Designing a minibinder against a bacterial IS200-like transposase domain

The starting design was a helical minibinder of 68 residues, set against a bacterial protein containing a transposase IS200-like domain.

Target: MGITYAICYAVSMRVRQLNHSVYQTEYHLVWGTLYRRKFLKYYVRQELVKKLYQIQKKYPGWYFTKINTGDDHVHLLMEIPPKYSIANVVSAIKSQTSVYLREKFKFISEIYDGKGVWGTGYFVSTVGLNEENIKKYIERQNAFDRGFDLTGELE

Starting design: GEERLSRAAQRRLFLAMALFFGQQLSRRKRRRLRRRVRRAARRAPPGMTAEEVQNAFFSLFFAVADER

The predicted pose of the binder on its target:
Amino acid sequence: MGITYAICYAVSMRVRQLNHSVYQTEYHLVWGTLYRRKFLKYYVRQELVKKLYQIQKKYPGWYFTKINTGDDHVHLLMEIPPKYSIANVVSAIKSQTSVYLREKFKFISEIYDGKGVWGTGYFVSTVGLNEENIKKYIERQNAFDRGFDLTGELE
Amino acid sequence: GEERLSRAAQRRLFLAMALFFGQQLSRRKRRRLRRRVRRAARRAPPGMTAEEVQNAFFSLFFAVADER
Repeated sequence: MGITYAICYAVSMRVRQLNHSVYQTEYHLVWGTLYRRKFLKYYVRQELVKKLYQIQKKYPGWYFTKINTGDDHVHLLMEIPPKYSIANVVSAIKSQTSVYLREKFKFISEIYDGKGVWGTGYFVSTVGLNEENIKKYIERQNAFDRGFDLTGELE
Repeated sequence: GEERLSRAAQRRLFLAMALFFGQQLSRRKRRRLRRRVRRAARRAPPGMTAEEVQNAFFSLFFAVADER
């Protein structure tokens, strides 16, 4: 599996709290490129987005509400029916997009000769990645007060 | 979002994300992440969107996470 971050822990706690009022949860999914190579140029991003929508059509209930990338990472906001494990969703997306991008772009296949294009591991969160939601989550975990002493000093 | 953040809100988001995601790093890498994020927040242009801050943050985070 590689890296399982605090996001996965946070998602686990948030999902239990949301199960009483939400039937389908939106997930923030984030992962990087293998070796942090910055191959996600504008024209590569366009092809990645096209492939993601093709994948969406193949899986009942998968819905990408937002697709964002930096040069070396992918950030998806998507709805996932509870019958799918998040690990399997990420694995399916990673494998299919890796094959697609290697086929479409020779320079990508040359960078990663015989390997996939994505790093191992991923982050998942049901908490929106904005200041307000992060503060609220951390506040509930009592870690917010200690951590925010550092953040407050920088305001 | 598409809305521009104030410079203060930009800095606060950078640091909140560093606190939130840094929990998964060793203490040494957590310190390194915070230093780089503070520098990035100082050097960042005004008026970034939340998405732009998130993108800049994740690039720093993965770089630190993969270091020895």

The binder's first helix lay against a target helix carrying Glu131, Ile134 and Tyr137, and its third helix covered strand residues including Val30, His73 and Phe123. Both reached the target's loop residue Leu129. All structures and all changes in binding described here were computed rather than measured. Each trial made substitutions in the best binder so far, called the baseline.

Trial 1. Phe21Leu/Phe62Val replaced two rings, the first touching target Phe123 and Leu129, the second Val30, Trp31, Gly32, His73 and Phe123. The pair was a predicted improvement and became the baseline. Leu21 had no lasting contact, Val62 kept Gly32 and His73, and the binder shifted, bringing its Ala65 against target Phe123. Less bulk may have allowed better seating, though neither substitution could be credited alone.

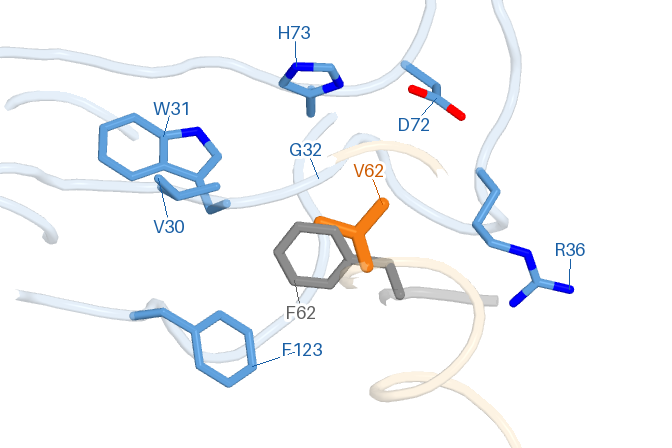
Phe62Val near target Val30, Trp31, Gly32, His73 and Phe123, with the old side chain gray, the new one orange and target residues blue. Each close-up shows one of several predicted models, with close polar atoms joined by dashes; the discussion ignores those that don't recur across predictions.

Trial 2. Phe20Leu changed a residue lying against target Ser125, Val127, Leu129, Ile134 and Tyr137. Predicted binding improved, and the substitution was kept. Leucine retained Val127, Ile134 and Tyr137, while binder Leu25 reached target Phe123. A branched aliphatic side chain probably fitted this hydrophobic patch better than a rigid ring, despite touching less of it.

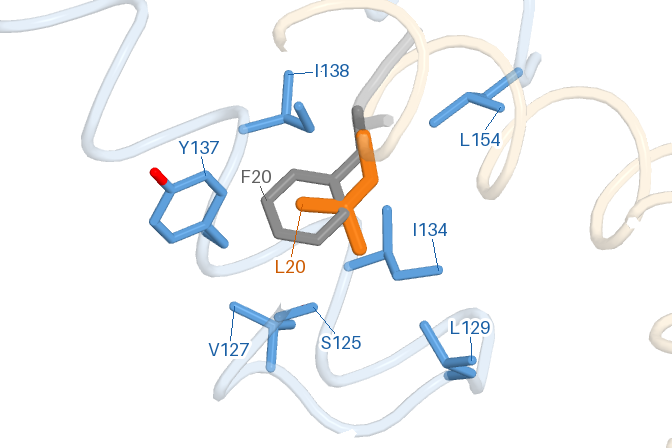
Phe20Leu among target Ser125, Val127, Leu129, Ile134 and Tyr137.

Trial 3. Ala16Leu/Ala50Arg/Ala65Met enlarged three alanines. Ala16 had touched target Ile134 and Leu154, Ala50 nothing consistently, and Ala65 Phe123. The modelled complex was tighter, and all three were carried forward. Leu16 added Glu131 and Lys135, Arg50 reached Asn130, and Met65 lay on Gly121 and Tyr122. Together they plausibly buried enough new surface to outweigh a lost salt bridge between binder Asp66 and target Arg36.

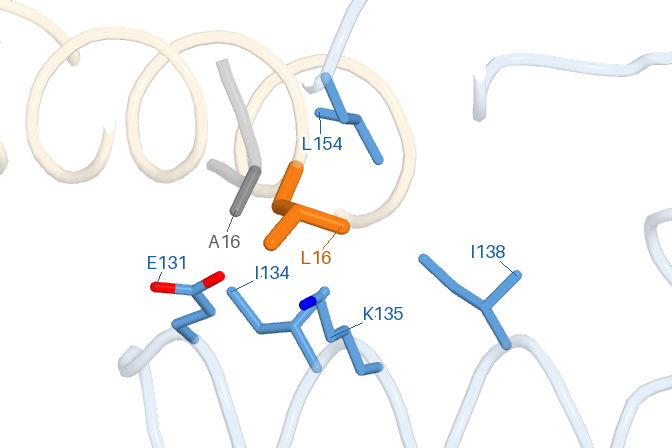
Ala16Leu beside target Glu131, Ile134, Lys135 and Leu154.

Trial 4. Ala63Gly removed a methyl group resting on target Arg36. It seemed to leave predicted affinity intact, and the baseline stood. Glycine only grazed Arg36, suggesting that this contact contributed little.

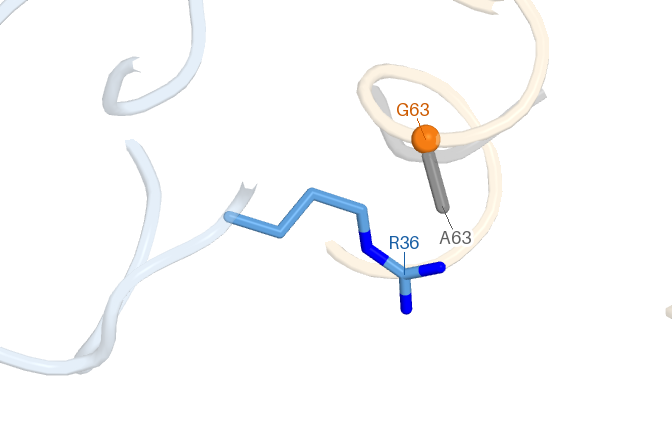
Ala63Gly beside target Arg36.

Trial 5. Met65Phe/Glu67Met altered the methionine on target Gly121 and Tyr122 and a loop glutamate that brushed Arg36. This was a predicted setback and was discarded. Phe65 kept only Gly121, Met67 found no stable partner, and binder Asp66 lost a hydrogen bond to the Gly121 backbone. Flexible methionine at 65 may have followed this loop better than a ring could.

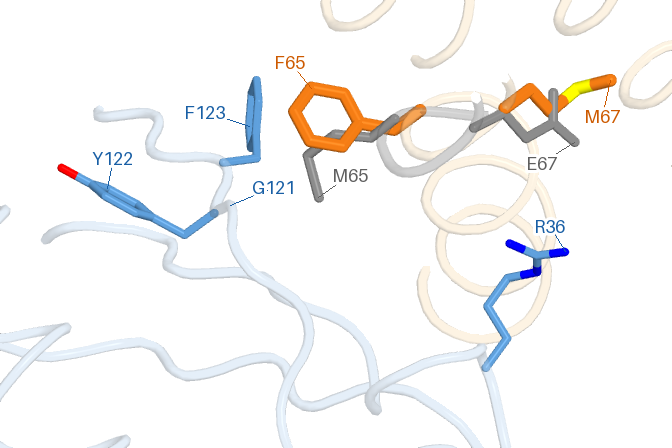
Met65Phe/Glu67Met near target Arg36, Gly121, Tyr122 and Phe123.

Trial 6. Leu21Phe/Phe58Leu moved a ring from one helix to the other. Leu21 had by now reached target Phe123, while Phe58 touched Val30, His73, His75 and Leu129. Computed binding improved, making this the baseline. Phe21 regained Leu129, and Leu58 gave it up while keeping its other partners. Leu129 was perhaps better covered from the first helix, with the smaller residue at 58 making room.

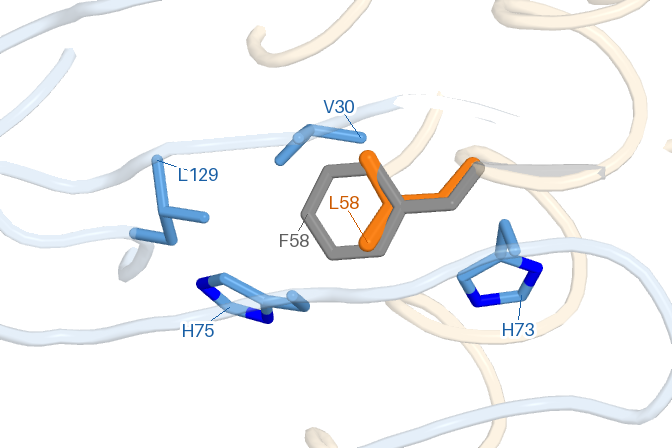
Phe58Leu near target Val30, His73, His75 and Leu129.

Trial 7. Leu15Ala/Phe21Leu shortened side chains touching target Glu153 and the Phe123–Leu129 pair, respectively. The complex was predicted to be looser, so neither was kept. Ala15 lost its contact and Leu21 held only Phe123, although binder Gln23 gained a hydrogen bond to target Gln141. With leucine at both 21 and 58, neither reached Leu129, a plausible cost.

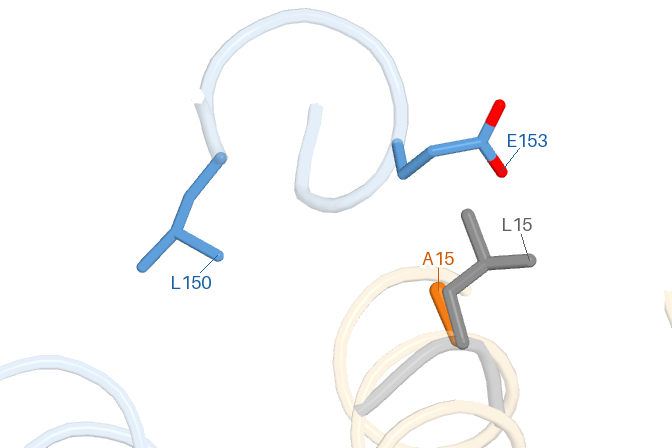
Leu15Ala near target Leu150 and Glu153.

Trial 8. Leu16Tyr put a ring where leucine met target Glu131, Ile134, Lys135 and Leu154. Expected affinity was about the same, and leucine stayed. Tyrosine had the same partners, while binder Asn55 lost its hydrogen bond to target His73. The site apparently had room for a ring, but this one reached nothing new.

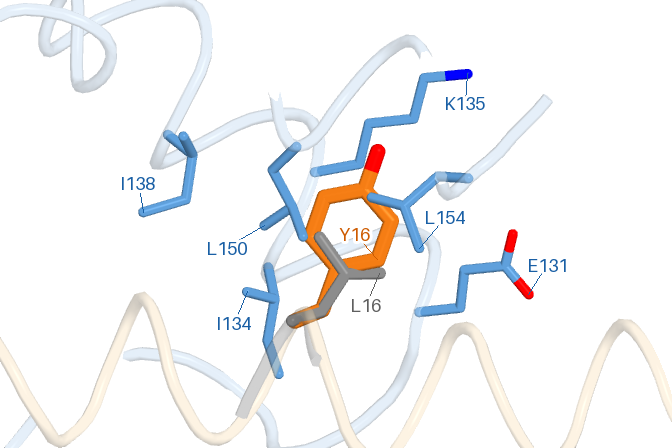
Leu16Tyr beside target Glu131, Ile134, Lys135 and Leu154.

Trial 9. Leu16Ala/Leu20Phe restored two starting residues, replacing the leucine just examined and the one on target Val127, Ile134 and Tyr137. The pair was a setback for predicted binding and was dropped. Ala16 touched only Ile138, Phe20 added Phe123 and Leu129 but lost Ile134, and binder Arg12 lost its salt bridge to target Glu131. The first helix had probably loosened its hold around Ile134.

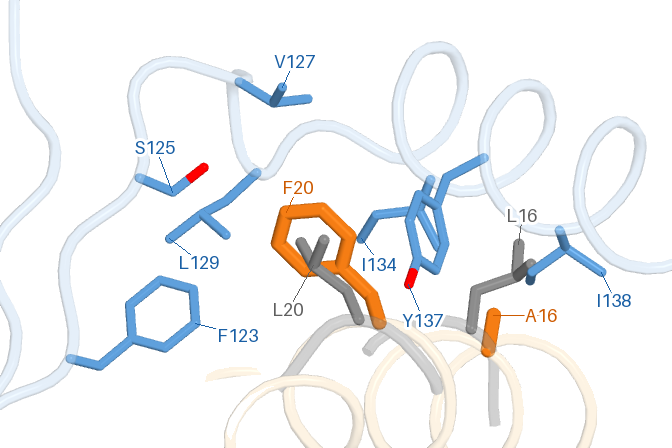
Leu20Phe/Leu16Ala near target Phe123, Val127, Leu129, Ile134, Tyr137 and Ile138.

Trial 10. Leu15Phe enlarged the residue next to target Glu153. Modelled binding held steady, and the baseline was unchanged. The ring added Leu150 and Leu154, while the bond from binder Asn55 to target His73 disappeared. Contacts near the target's C-terminus may have been worth little, as chain ends are often mobile.

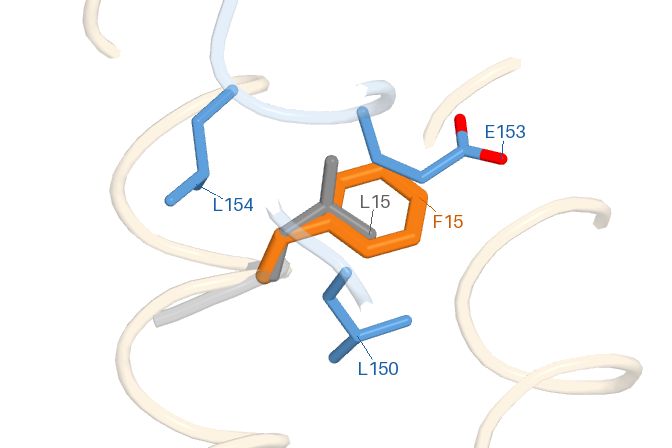
Leu15Phe beside target Leu150, Glu153 and Leu154.

Trial 11. Phe21Tyr/Gln23Met changed the ring on target Phe123 and Leu129 and a glutamine that touched Phe144 and hydrogen-bonded to Tyr137. The computed complex was looser, and the pair was rejected. Tyr21 kept both partners, Met23 met Tyr137 and Gln141 without hydrogen bonding, and binder Leu13 and Arg50 left target Asn130. Either a hydroxyl in hydrophobic surroundings or the missing amide could have been responsible.

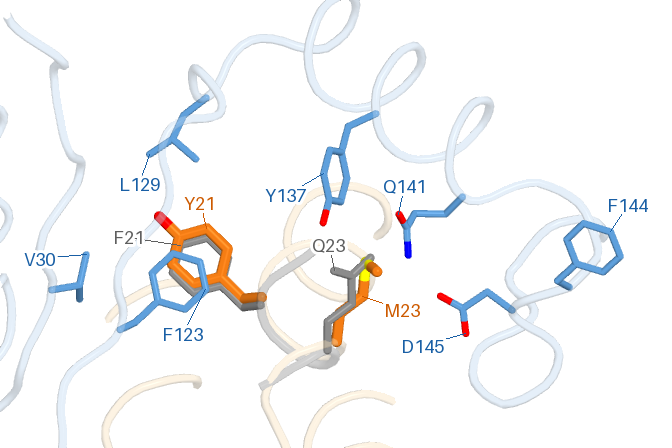
Gln23Met/Phe21Tyr near target Phe123, Leu129, Tyr137, Gln141 and Phe144.

Trial 12. Ala18Val/Val62Ile enlarged an alanine that skimmed target Phe148 and the valine on Trp31, Gly32 and His73. Predicted affinity fell sharply, and the baseline stood. No reliable binding arrangement emerged, so contacts could not explain the loss. Crowding at 62 was conceivable, although phenylalanine had once fitted there, and valine at 18 may have weakened its helix.

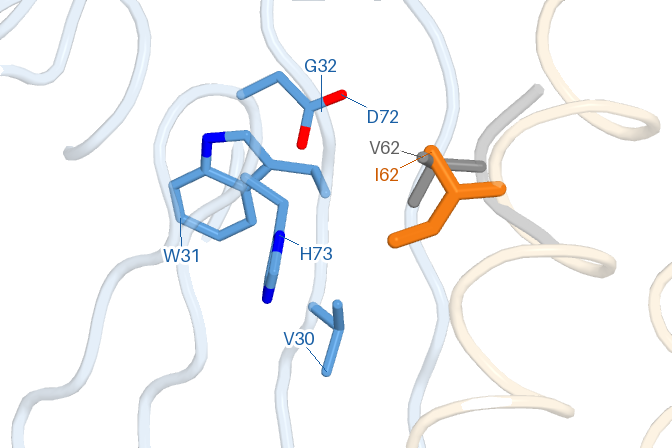
Val62Ile near target Trp31, Gly32 and His73.

Trial 13. Gln23Asn/Arg34Pro shortened the glutamine bonded to target Tyr137 and replaced a second-helix arginine that grazed Phe148. This was a large predicted setback and was discarded. The binder could not be placed with confidence. Proline lacks a backbone amide hydrogen and may have broken the helix, while asparagine may have fallen short of Tyr137.

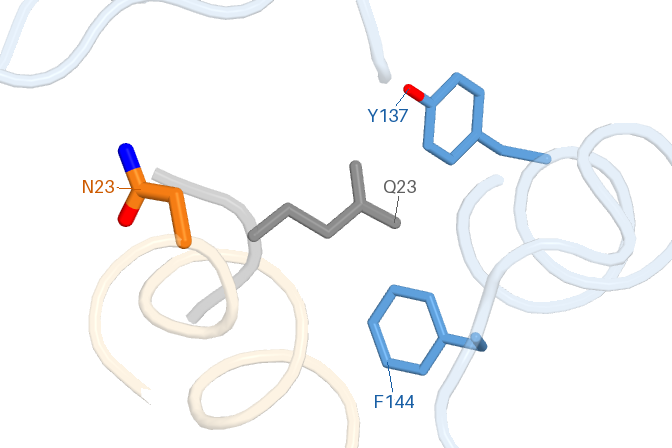
Gln23Asn laid onto the baseline's pose, near target Tyr137 and Phe144.

Trial 14. Leu20Phe/Phe21Val/Glu51Ser changed the neighbors covering target Val127, Ile134, Tyr137, Phe123 and Leu129, plus a glutamate marginally touching target Asn68. Computed binding deteriorated greatly, and nothing was kept. The modelled placement was too uncertain to interpret. Phenylalanine at 20 had already been disfavored, and valine at 21 was probably too short to replace the ring.

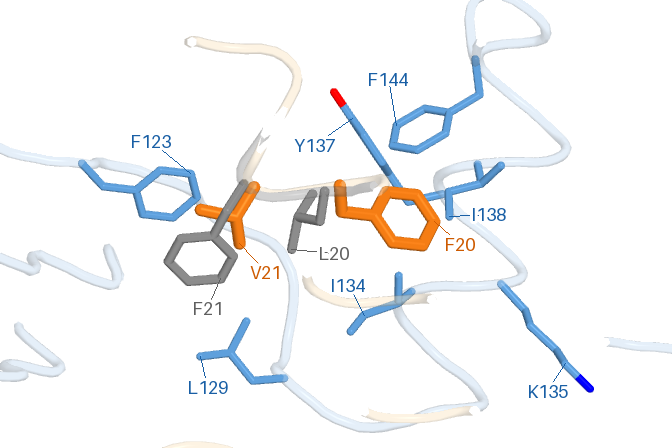
Leu20Phe/Phe21Val laid onto the baseline's pose, near target Phe123, Leu129, Ile134 and Tyr137.

Trial 15. Leu15Phe/Leu16Trp replaced the leucine on target Glu153 and the one on Glu131, Ile134, Lys135 and Leu154. The complex was predicted to be tighter and became the baseline. Phe15 made no persistent contact, Trp16 exchanged Leu154 for Ile138, and binder Gln23 moved its hydrogen bond from target Tyr137 to Gln141. Since Leu15Phe alone had been neutral, tryptophan was the likelier cause, its broad ring covering more of the target helix than leucine or tyrosine had.

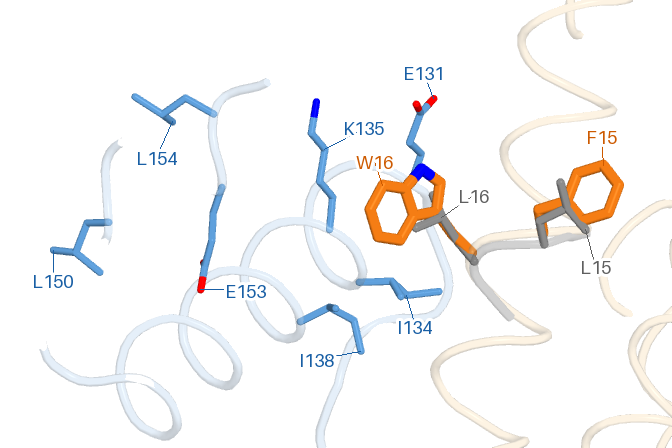
Leu16Trp/Leu15Phe near target Glu131, Ile134, Lys135, Ile138 and Glu153.

Trial 16. Gln23Ser/Gln24Leu/Gln54Arg replaced three hydrogen-bonding glutamines. Gln23 had bonded to target Gln141, Gln24 to the Val124 backbone while touching Phe123, and Gln54 to the Leu129 backbone. Expected affinity dropped steeply, and the baseline remained. No trustworthy pose was obtained. Serine is shorter, leucine nonpolar and arginine long and charged, so all three bonds may have been lost.

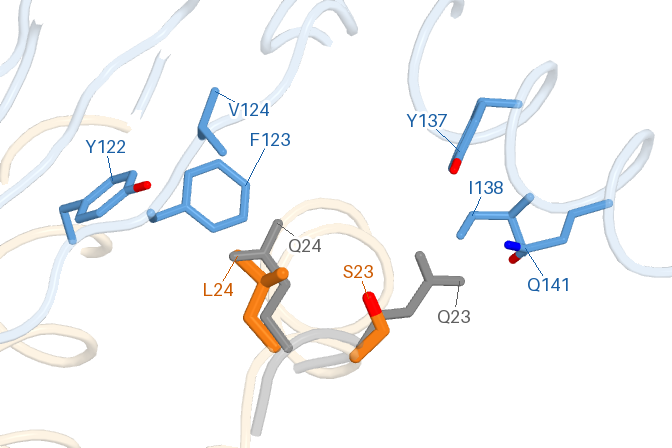
Gln24Leu/Gln23Ser laid onto the baseline's pose, near target Phe123, Val124 and Gln141.

Trial 17. Phe21His/Met65Ile changed the ring on target Phe123 and Leu129 and the methionine on Gly121 and Tyr122. The pair was a large setback in predicted binding and was not kept. His21 retained Phe123 and hydrogen-bonded to the Gly128 backbone but lost Leu129, which binder Phe57 now touched. Ile65 kept both partners. A polar ring probably suited this hydrophobic site poorly, though the contacts hardly explained so large a loss.

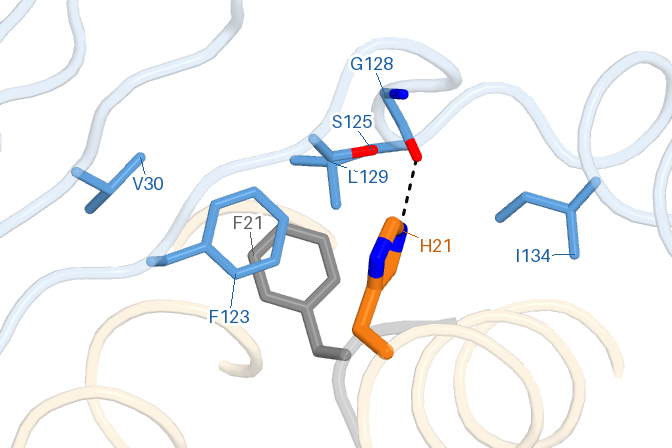
Phe21His near target Phe123, Gly128 and Leu129.

The best design overall came from trial 15. It carried Leu15Phe/Ala16Trp/Phe20Leu/Ala50Arg/Phe58Leu/Phe62Val/Ala65Met relative to the start and was predicted to bind far better, with a confidently modelled interface.

Final design: GEERLSRAAQRRLFFWMALLFGQQLSRRKRRRLRRRVRRAARRAPPGMTREEVQNAFLSLFVAVMDER

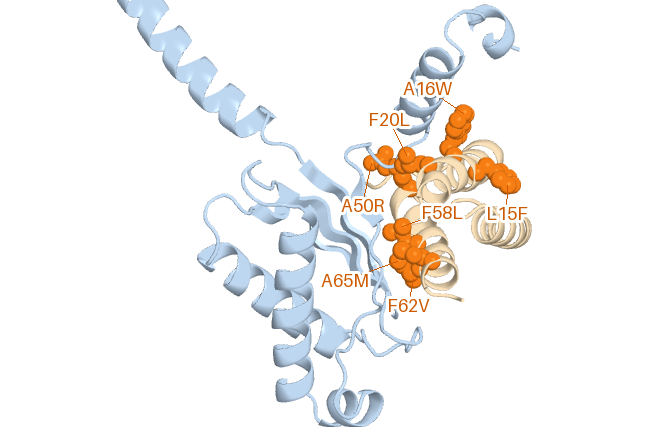
The final complex, with the target pale blue, the binder pale orange and side chains that differ from the start as orange spheres.

The predictions favored a hydrophobic first helix with well-matched side chains: tryptophan at 16 over target Ile134 and Ile138, leucine at 20 against Val127, Ile134 and Tyr137, and phenylalanine at 21 on Phe123 and Leu129. On the third helix, they favored the modestly sized Leu58 and Val62 against the target strands around His73, and flexible Met65 on Gly121 and Tyr122. The favored design also retained binder Arg12's salt bridge to target Glu131 and the hydrogen bonds of binder Gln23, Gln24 and Gln54. Binder positions 15 and 63 appeared to matter less.

The clearest choice to avoid was phenylalanine at 20. With less certainty, because they were tested in combinations, the predictions also disfavored alanine at 16, small or polar residues at 21 alongside Leu58, isoleucine at 62, a ring or β-branch at 65, replacement of the interface glutamines, and proline within a helix.